# Redesigning a nanobody against a YcfA family protein

The starting design is a nanobody (VHH) of 120 residues, modelled against a largely helical face of its target, a YcfA family protein. All structures and binding outcomes here are computed, not measured.

Target sequence: MPAWKAIKWRELVIFLKEAGFEGPYSGGKHQYLVKGELKLTIPNPHEADISIGLLSKILKQAHISRDEWEKL

Starting design: EVQLVESGGGLVQPGGSLRLSCTTSTSVLSFSLIGWYRQAPGKQRELVASIFKDGGTIYADSMKGRFTISRDNARNTVFLEMNNLTTEDTAVYYCNAYLRIGRGRLQEYWGQGTQVTVSS

Computed backbone of the complex, before any changes:
């Protein structure tokens, strides 16, 4: 399960795409994913993990609850 | 018993081109993400390019426009075409892949690497 903890950028994107997002697409200083009309901004690929705080913010913007995230 | 085997490395002059291959022991379409990293002496391993199961690609900013990732599903092979090479591209290039092994579970695999040397 993708646990509610810091994760690698690649793992975040893999699971978001399994949740129905498309991308990533480049938007200048940021990348983004798309699901329907929803445009989700994510950090650019980096070696550092995505913090739990940033993950929580991204999932809220993606309209993915913690329960939904952990079931992916 | 997933195996990733890189090939195609070697010595090339600045401005030259190489094509790297990563052959997988399983279907290349089974990986959630597969691609290339590199590590130069004294530096951290860095992303070069990767391709998602659905065909979407990512590239590190420094490789944009010079490198192309592609795959041949029939041969279970992922390619990295490298053009306009400079000495800064000298590194060991590694194949890396993520396989989904269950709900919410990913397993990461690495190849042994292939040396690319750009020198005049």
């Amino acid at each position: 399960m993708p646990a509610w903890k810091a994760i690698k950028w690649r793992e975040l994107v893999i699971f978001l795409k399994e949740a129905g997002f498309e991308g990533p697409y480049s938007g200048g200083k940021h990348q983004y994913l798309v699901k329907g009309e929803l445009k989700l901004t994510i950090p650019n690929p980096h070696e550092a993990d995505i913090s739990i705080g940033l993950l929580s913010k991204i999932l809220k913007q993606a309209h993915i609850s913690r329960d939904e995230w952990e079931k992916l | 018993e997933v195996q990733l085997v890189e090939s195609g490395g070697g010595l090339v002059q600045p401005g030259g081109s190489l094509r790297l291959s990563c052959t997988t022991s399983t279907s290349v379409l089974s990986f959630s993400l597969i691609g290339w990293y590199r590590q130069a002496p004294g530096k951290q391993r860095e992303l070069v390019a990767s391709i998602f199961k659905d065909g979407g690609t990512i590239y590190a900013d420094s490789m944009k426009g010079r490198f192309t990732i592609s795959r041949d599903n029939a041969r279970n092979t992922v390619f990295l075409e490298m053009n306009n090479l400079t000495t800064e591209d000298t590194a060991v290039y590694y194949c890396n892949a993520y396989l989904r092994i269950g709900r919410g579970r990913l397993q990461e695999y690495w190849g042994q690497g292939t040396q690319v040397t750009v020198s005049s």

Numbering is sequential along each chain, with no antibody scheme applied.

In the binder's first recognition loop, CDR1, Ser32 and Leu33 rest on target Ile14. In CDR2, Phe52 lies against target Val13, Lys17 and Pro24, and Asp54 pairs with that lysine. In CDR3, Tyr98 and Glu108 engage target Arg10, Leu106 covers target Glu11, Ile14 and Phe15, and the loop tip reaches both ends of the target chain. Framework residues Tyr37 and Leu47 also make contact.

Each step makes replacements in the current lead, the best binder design up to that point.

## Step 1: Gly104 to Gln

Q: What effect does Gly104 to Gln have on binding?

A: A favourable one: predicted binding improves. Glycine offers only backbone hydrogen bonds, to target Met1 and Leu72. Glutamine gives up the Met1 bond and keeps the other, while its side chain lies against target Trp69 and Glu70 and hydrogen-bonds to Trp69. This probably anchors the loop tip. The variant becomes the current lead.

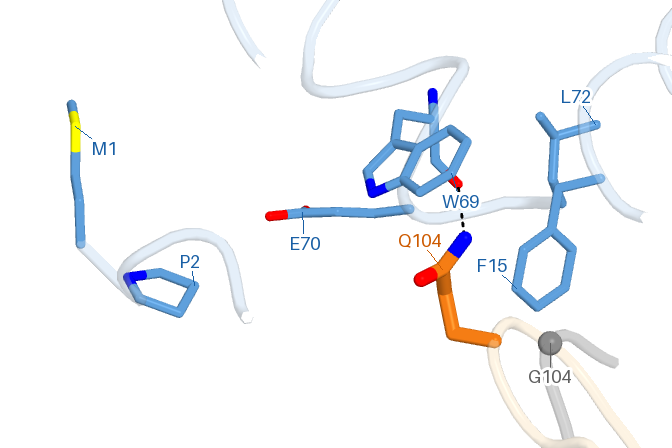
Gly104 to Gln, with the old residue in gray, the new in orange, and target residues including Met1, Trp69, Glu70 and Leu72 in blue. Only one of the repeated predictions is pictured each time, with dashes for its possible hydrogen bonds; the description keeps to bonds found in a majority of the models.

## Step 2: Leu33 to Asp, Gln104 to Gly

Q: Would these replacements give a stronger or weaker binder?

A: A far weaker one, by prediction. Glycine surrenders the hold on target Trp69 and Glu70. Asp33 puts a charge against hydrophobic target Ile14, and target Arg10 changes partners, losing its bonds to binder Tyr98 and Glu108. Both replacements may contribute, and neither is kept.

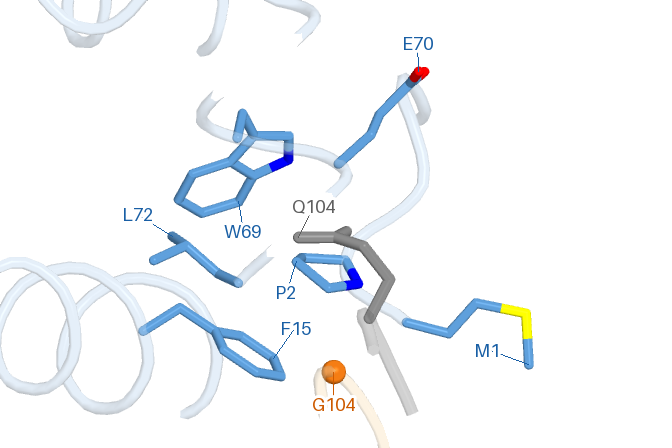
Gln104 to Gly beside target Met1, Trp69, Glu70 and Leu72.

## Step 3: Leu33 to Phe, Asp54 to Thr, Tyr98 to Ser, Arg103 to Asn

Q: With these in the binder, is the complex more or less stable?

A: Much less stable in the model. Phe33 and Asn103 keep their predecessors' contacts, but Thr54 cannot form the salt bridge to target Lys17. Little Ser98 only grazes target Arg10 and Ile14, which tyrosine covers well. These losses are the likeliest causes, and the current lead stands.

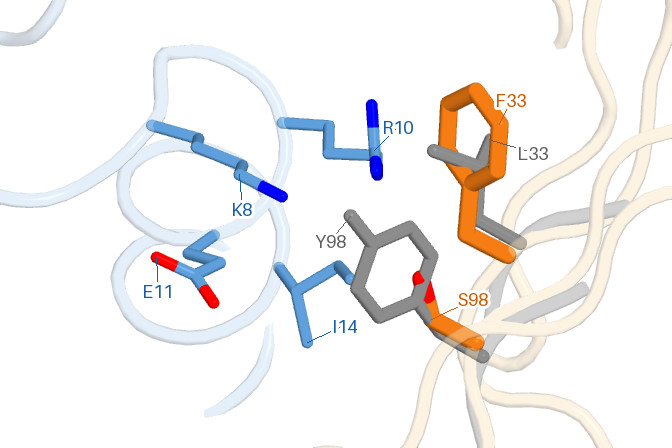
Tyr98 to Ser and Leu33 to Phe near target Arg10, Glu11 and Ile14.

## Step 4: Asp54 to Tyr, Leu106 to Phe

Q: How does this pair alter recognition of the target?

A: Predicted recognition worsens. Phe106 covers target Glu11, Ile14 and Phe15 as leucine does, whereas Tyr54 hardly meets target Lys17. The lost salt bridge may outweigh the hydrogen bonds gained elsewhere. The pair is dropped.

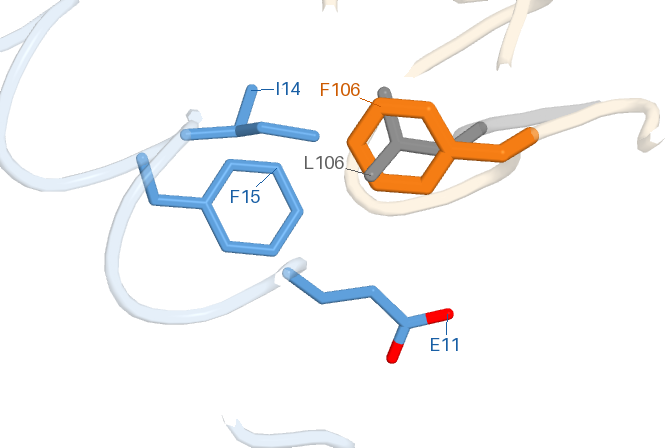
Leu106 to Phe with target Glu11, Ile14 and Phe15.

## Step 5: Phe52 to Ile, Tyr98 to Glu

Q: Do these replacements improve complementarity at the interface?

A: No, computed binding is far worse. Ile52 retains target Lys17 but loses Val13, Ile14 and Pro24. Glu98 gains a salt bridge to target Arg10, yet sits near the like charge of target Glu11. Poorer packing and repulsion could both matter. The current lead is unchanged.

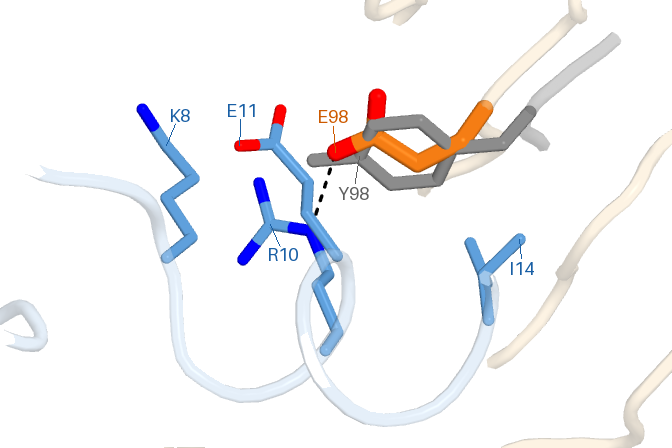
Tyr98 to Glu among target Lys8, Arg10, Glu11 and Ile14.

## Step 6: Phe52 to Tyr, Gln104 to Met

Q: How would you characterise this pair's effect on binding?

A: Unfavourable: binding is predicted to suffer. Tyr52 touches the same residues as phenylalanine. Met104 spreads over target Phe15, Trp69, Glu70 and Leu72, but lacks glutamine's hydrogen bonds to Trp69. The broader packing apparently fails to offset that loss, the added hydroxyl at binder position 52, or both. Neither replacement is kept.

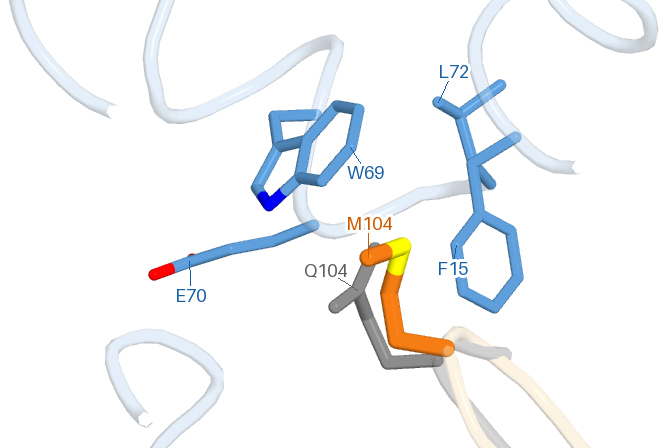
Gln104 to Met with target Phe15, Trp69, Glu70 and Leu72.

## Step 7: Arg100 to Lys, Arg103 to Pro

Q: Would you call the result a stronger or weaker binder?

A: Stronger, as modelled. Lys100 trades arginine's salt bridge with target Glu18 for packing against target Phe15 and Glu18. Pro103 still rests on target Lys71, and its ring may stiffen the loop in a useful shape. The credit cannot be divided, and both enter the current lead.

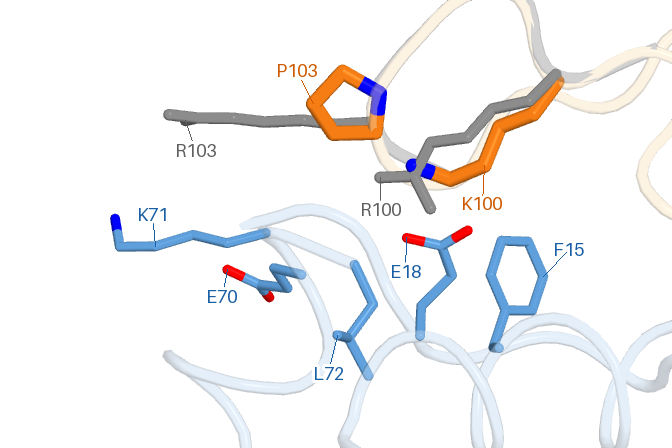
Arg100 to Lys and Arg103 to Pro near target Phe15, Glu18 and Lys71.

## Step 8: Leu33 to Tyr

Q: Does Leu33 to Tyr make the complex more or less stable?

A: It is predicted to be about equally stable. Tyrosine lies on target Arg10 and Ile14 just as leucine does. Contacts appear elsewhere, including a hydrogen bond from binder Asn96 to target Arg10, without evident benefit. The current lead retains leucine.

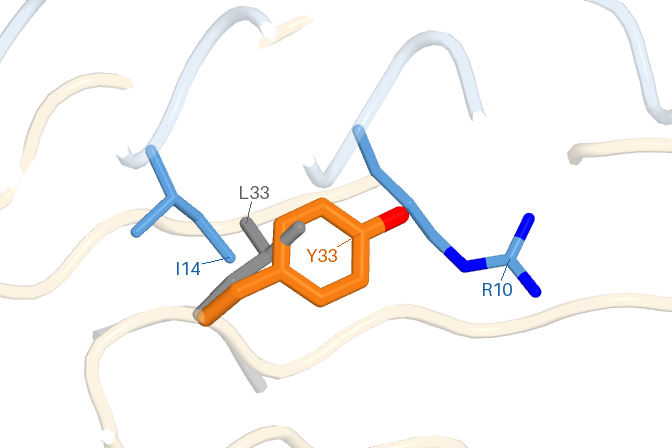
Leu33 to Tyr beside target Arg10 and Ile14.

## Step 9: Thr57 to Ile, Gln104 to Gly

Q: What happens to recognition with these replacements?

A: Modelled recognition worsens sharply. Either side chain at binder position 57 only brushes target Pro24. Gly104 abandons target Trp69 and Glu70, and binder Pro103 slips off target Lys71, making the loop tip the likelier cause. The variant is set aside.

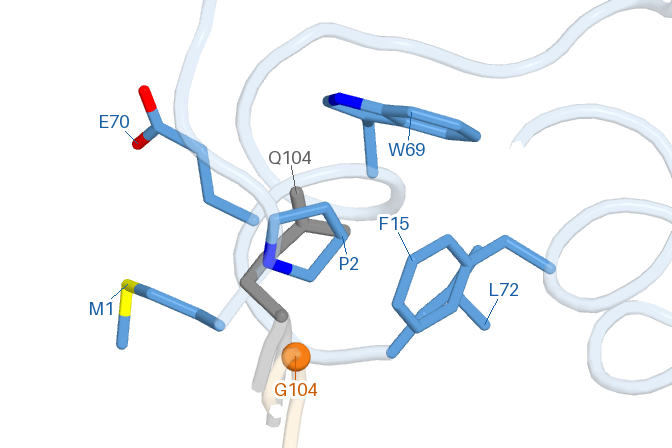
Gln104 to Gly with target Phe15, Trp69, Glu70 and Leu72.

## Step 10: Ile34 to Met, Lys100 to Leu, Gly102 to Ala, Gln104 to Gly

Q: Does this set make the surfaces fit better?

A: No, predicted binding falls steeply. Binder positions 34 and 102 make no lasting contact before or after, and Leu100 preserves the packing on target Phe15 and Glu18. The clearest loss is again glutamine's grip around target Trp69, though effects within the binder remain possible. None is carried forward.

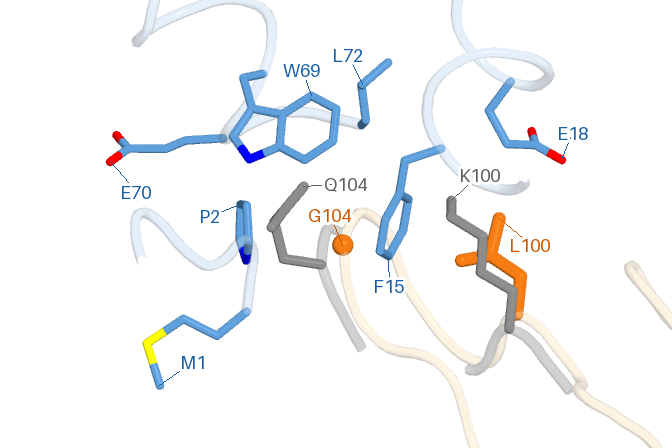
Gln104 to Gly and Lys100 to Leu near target Phe15, Glu18, Trp69 and Leu72.

## Step 11: Ser32 to Asp, Asn96 to Lys, Tyr98 to Phe, Leu106 to Tyr

Q: What is their combined effect on binding?

A: Strongly unfavourable, by prediction. Asp32 still touches target Ile14, but Lys96 brings a positive charge close to target Arg10. Phe98 lacks tyrosine's hydrogen bonds to target Arg10 and Glu11, and Tyr106 loses target Ile14 and Phe15. Several penalties probably add up, and the current lead stays.

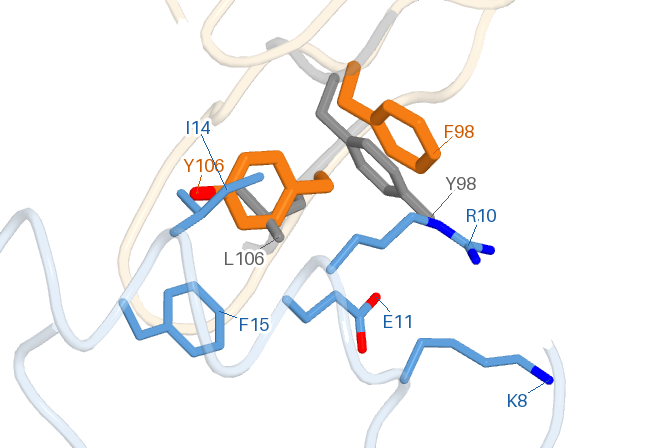
Tyr98 to Phe and Leu106 to Tyr with target Arg10, Glu11, Ile14 and Phe15.

## Step 12: Leu33 to Tyr, Gly56 to Val, Ile58 to Ser, Tyr98 to Asp

Q: Is the binder stronger or weaker with these replacements?

A: It is predicted to be stronger. Asp98 exchanges tyrosine's hydrogen bonds for a salt bridge with target Arg10 and, being shorter than glutamate, may avoid repelling target Glu11. Val56 adds contact with target Gly23, while Ser58 stays on target Trp9 and hydrogen-bonds to target Gln31. Binder Leu47 and Ser50 also settle against that tryptophan.

Tyr33 keeps leucine's contacts and is neutral alone in step 8, but the others are not isolated. All four join the current lead.

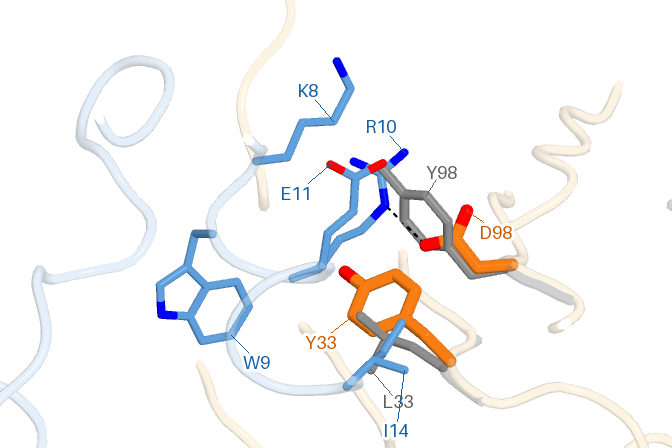
Tyr98 to Asp and Leu33 to Tyr near target Trp9, Arg10, Glu11 and Ile14.

## Step 13: Phe52 to Tyr

Q: With Phe52 to Tyr, is the complex more or less stable?

A: Less stable, as computed. The ring keeps target Val13, Ile14, Lys17 and Pro24 but loses target Trp9, as do binder Leu47 and Ser50. The added hydroxyl seems to fit poorly in this largely hydrophobic patch. Phenylalanine stays.

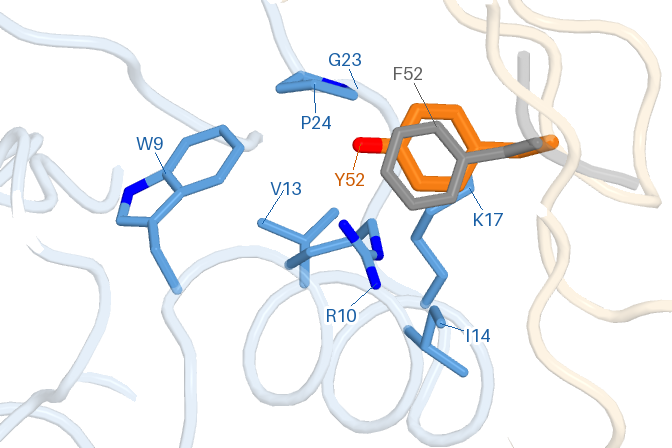
Phe52 to Tyr among target Trp9, Val13, Ile14, Lys17 and Pro24.

## Step 14: Phe52 to Met, Pro103 to Tyr

Q: How do these change the way the binder recognises the target?

A: Recognition is predicted to be much worse. Met52 loses target Trp9 and Pro24, suggesting that a flexible chain fills this site less well than a flat ring. Tyr103 still meets target Lys71 but removes proline's backbone restraint, which may add to the cost. Both are discarded.

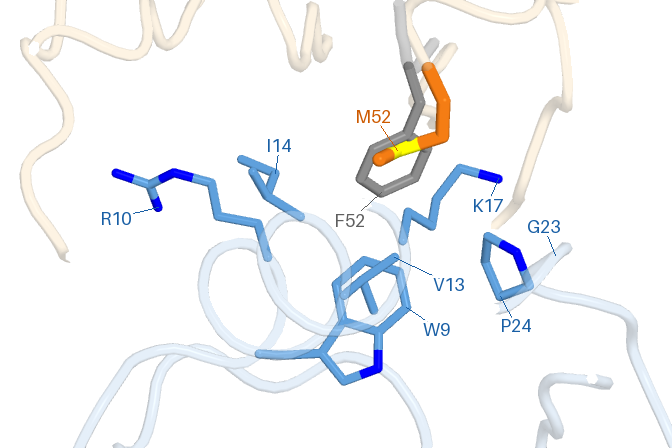
Phe52 to Met with target Trp9, Val13, Ile14, Lys17 and Pro24.

## Step 15: Tyr33 to Asp, Lys100 to Tyr, Pro103 to Tyr, Gln104 to Ile

Q: Does this combination improve complementarity?

A: No, expected binding is far worse. The variant cannot be placed reliably on the target, so there are no new contacts to explain the result. The replaced residues engage target Arg10, Ile14, Phe15, Glu18 and the chain's last residues, so several holds may fail together. The current lead remains.

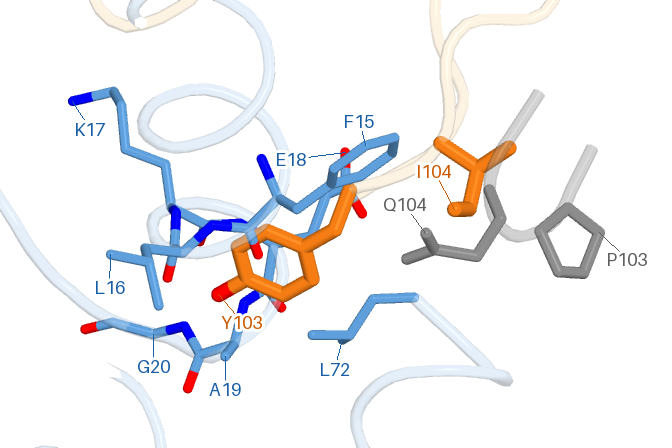
Pro103 to Tyr and Gln104 to Ile, overlaid on the current lead's pose, with target Phe15, Glu18 and Leu72.

## Step 16: Tyr33 to Leu, Val56 to Ser, Lys100 to Arg, Gln104 to Gly

Q: Is this set favourable or unfavourable for binding?

A: Very unfavourable in the model. Leu33 keeps tyrosine's contacts, Ser56 hydrogen-bonds to target Lys17 and Gly23, and Arg100 pairs with target Glu18. These polar gains apparently cannot repay the packing lost at binder positions 56 and 100 and glutamine's hold on target Trp69. Nothing is adopted.

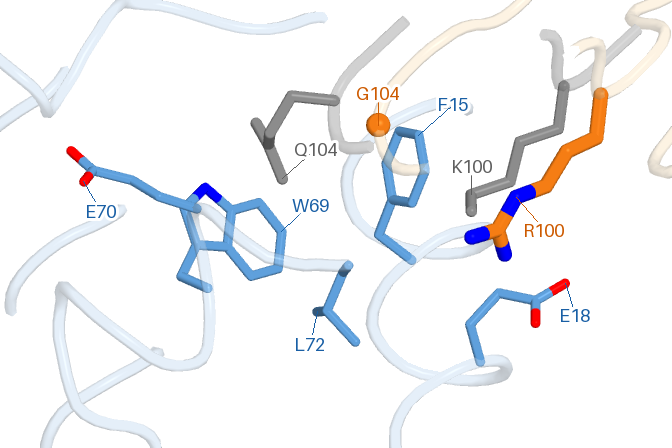
Gln104 to Gly and Lys100 to Arg near target Phe15, Glu18, Trp69 and Glu70.

## Step 17: Tyr33 to Leu, Pro103 to Lys

Q: Does this pair yield a stronger or weaker binder?

A: Weaker, by prediction. Leu33 still touches target Arg10 and Ile14, and Lys103 target Lys71, so their own contacts do not explain it. The effect may be indirect: binder Leu47 and Ser50 leave target Trp9, and binder Phe52 leaves target Ile14. The pair is not kept.

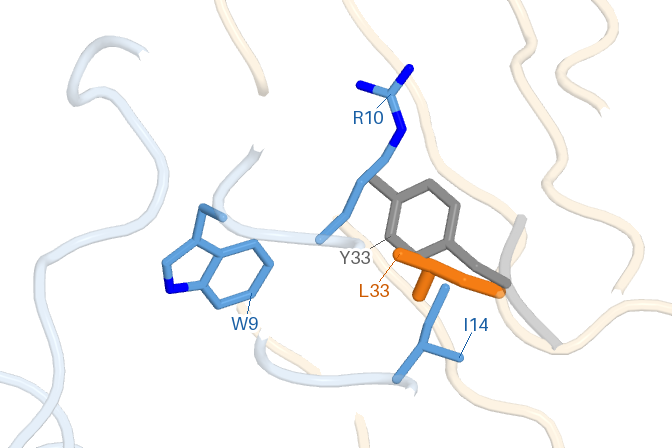
Tyr33 to Leu beside target Trp9, Arg10 and Ile14.

## Step 18: Ser50 to Tyr, Pro103 to Ala

Q: Would the complex gain or lose stability with these replacements?

A: It is expected to lose stability. Tyr50 stays on target Trp9 and Ala103 on target Lys71. However, binder Leu47 parts from target Trp9, and binder Ser58 and Asn96 lose their hydrogen bonds to the target. Crowding by tyrosine or a looser loop could be responsible. The current lead holds.

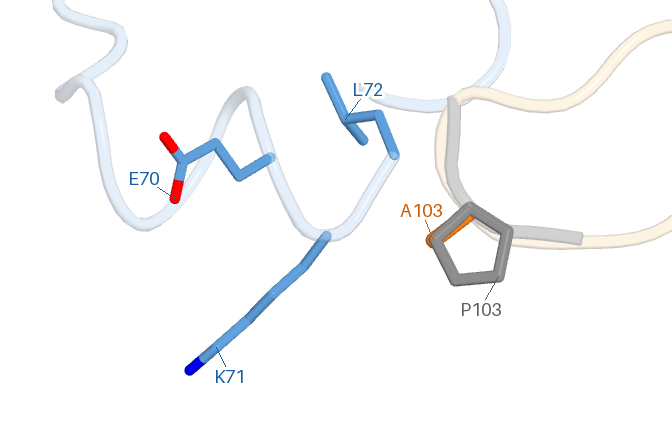
Pro103 to Ala with target Glu70, Lys71 and Leu72.

## Step 19: Asp54 to Asn

Q: How does Asp54 to Asn alter recognition?

A: Computed recognition worsens. The salt bridge to target Lys17 becomes an ordinary hydrogen bond. Because the side chains are nearly the same size, the negative charge itself appears to matter. Aspartate stays.

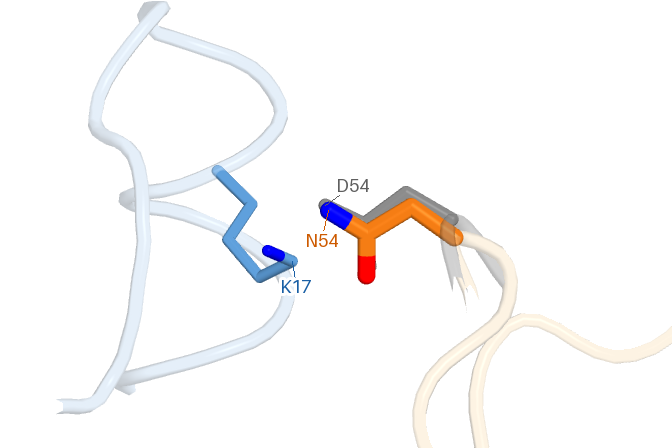
Asp54 to Asn beside target Lys17.

## The resulting design

The best design overall comes from step 12 and is predicted to bind far better than the start. It carries Leu33 to Tyr, Gly56 to Val, Ile58 to Ser, Tyr98 to Asp, Arg100 to Lys, Arg103 to Pro and Gly104 to Gln.

Final design: EVQLVESGGGLVQPGGSLRLSCTTSTSVLSFSYIGWYRQAPGKQRELVASIFKDGVTSYADSMKGRFTISRDNARNTVFLEMNNLTTEDTAVYYCNADLKIGPQRLQEYWGQGTQVTVSS

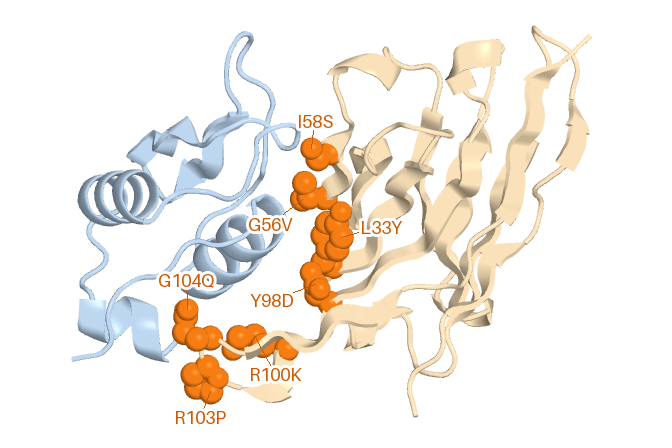
The whole final complex, with the target pale blue, the binder pale orange and side chains that differ from the start as orange spheres.

## What this target wants from a binder

Single replacements give the clearest guidance. The predictions favour glutamine at binder position 104, to pack against and hydrogen-bond with target Trp69; phenylalanine at 52, for the patch around target Trp9, Val13 and Pro24; and a negative charge at 54, opposite target Lys17.

Grouped replacements give more tentative support to a short acid at binder position 98 facing target Arg10, Lys100 and Pro103 in CDR3, and compact Val56 and Ser58 in CDR2. Binder position 33 accepts leucine or tyrosine over target Ile14, and binder Leu106 suits the neighbouring surface.

The predictions argue against glycine at binder position 104, tyrosine at 52 and a neutral residue at 54. Designs with Asp33, Lys96, a bulky residue at 50 or 106, or a non-aromatic one at 52 also fare poorly, though always alongside other changes. Extra contacts alone do not ensure better predicted binding, so preserve the main anchors before adding more.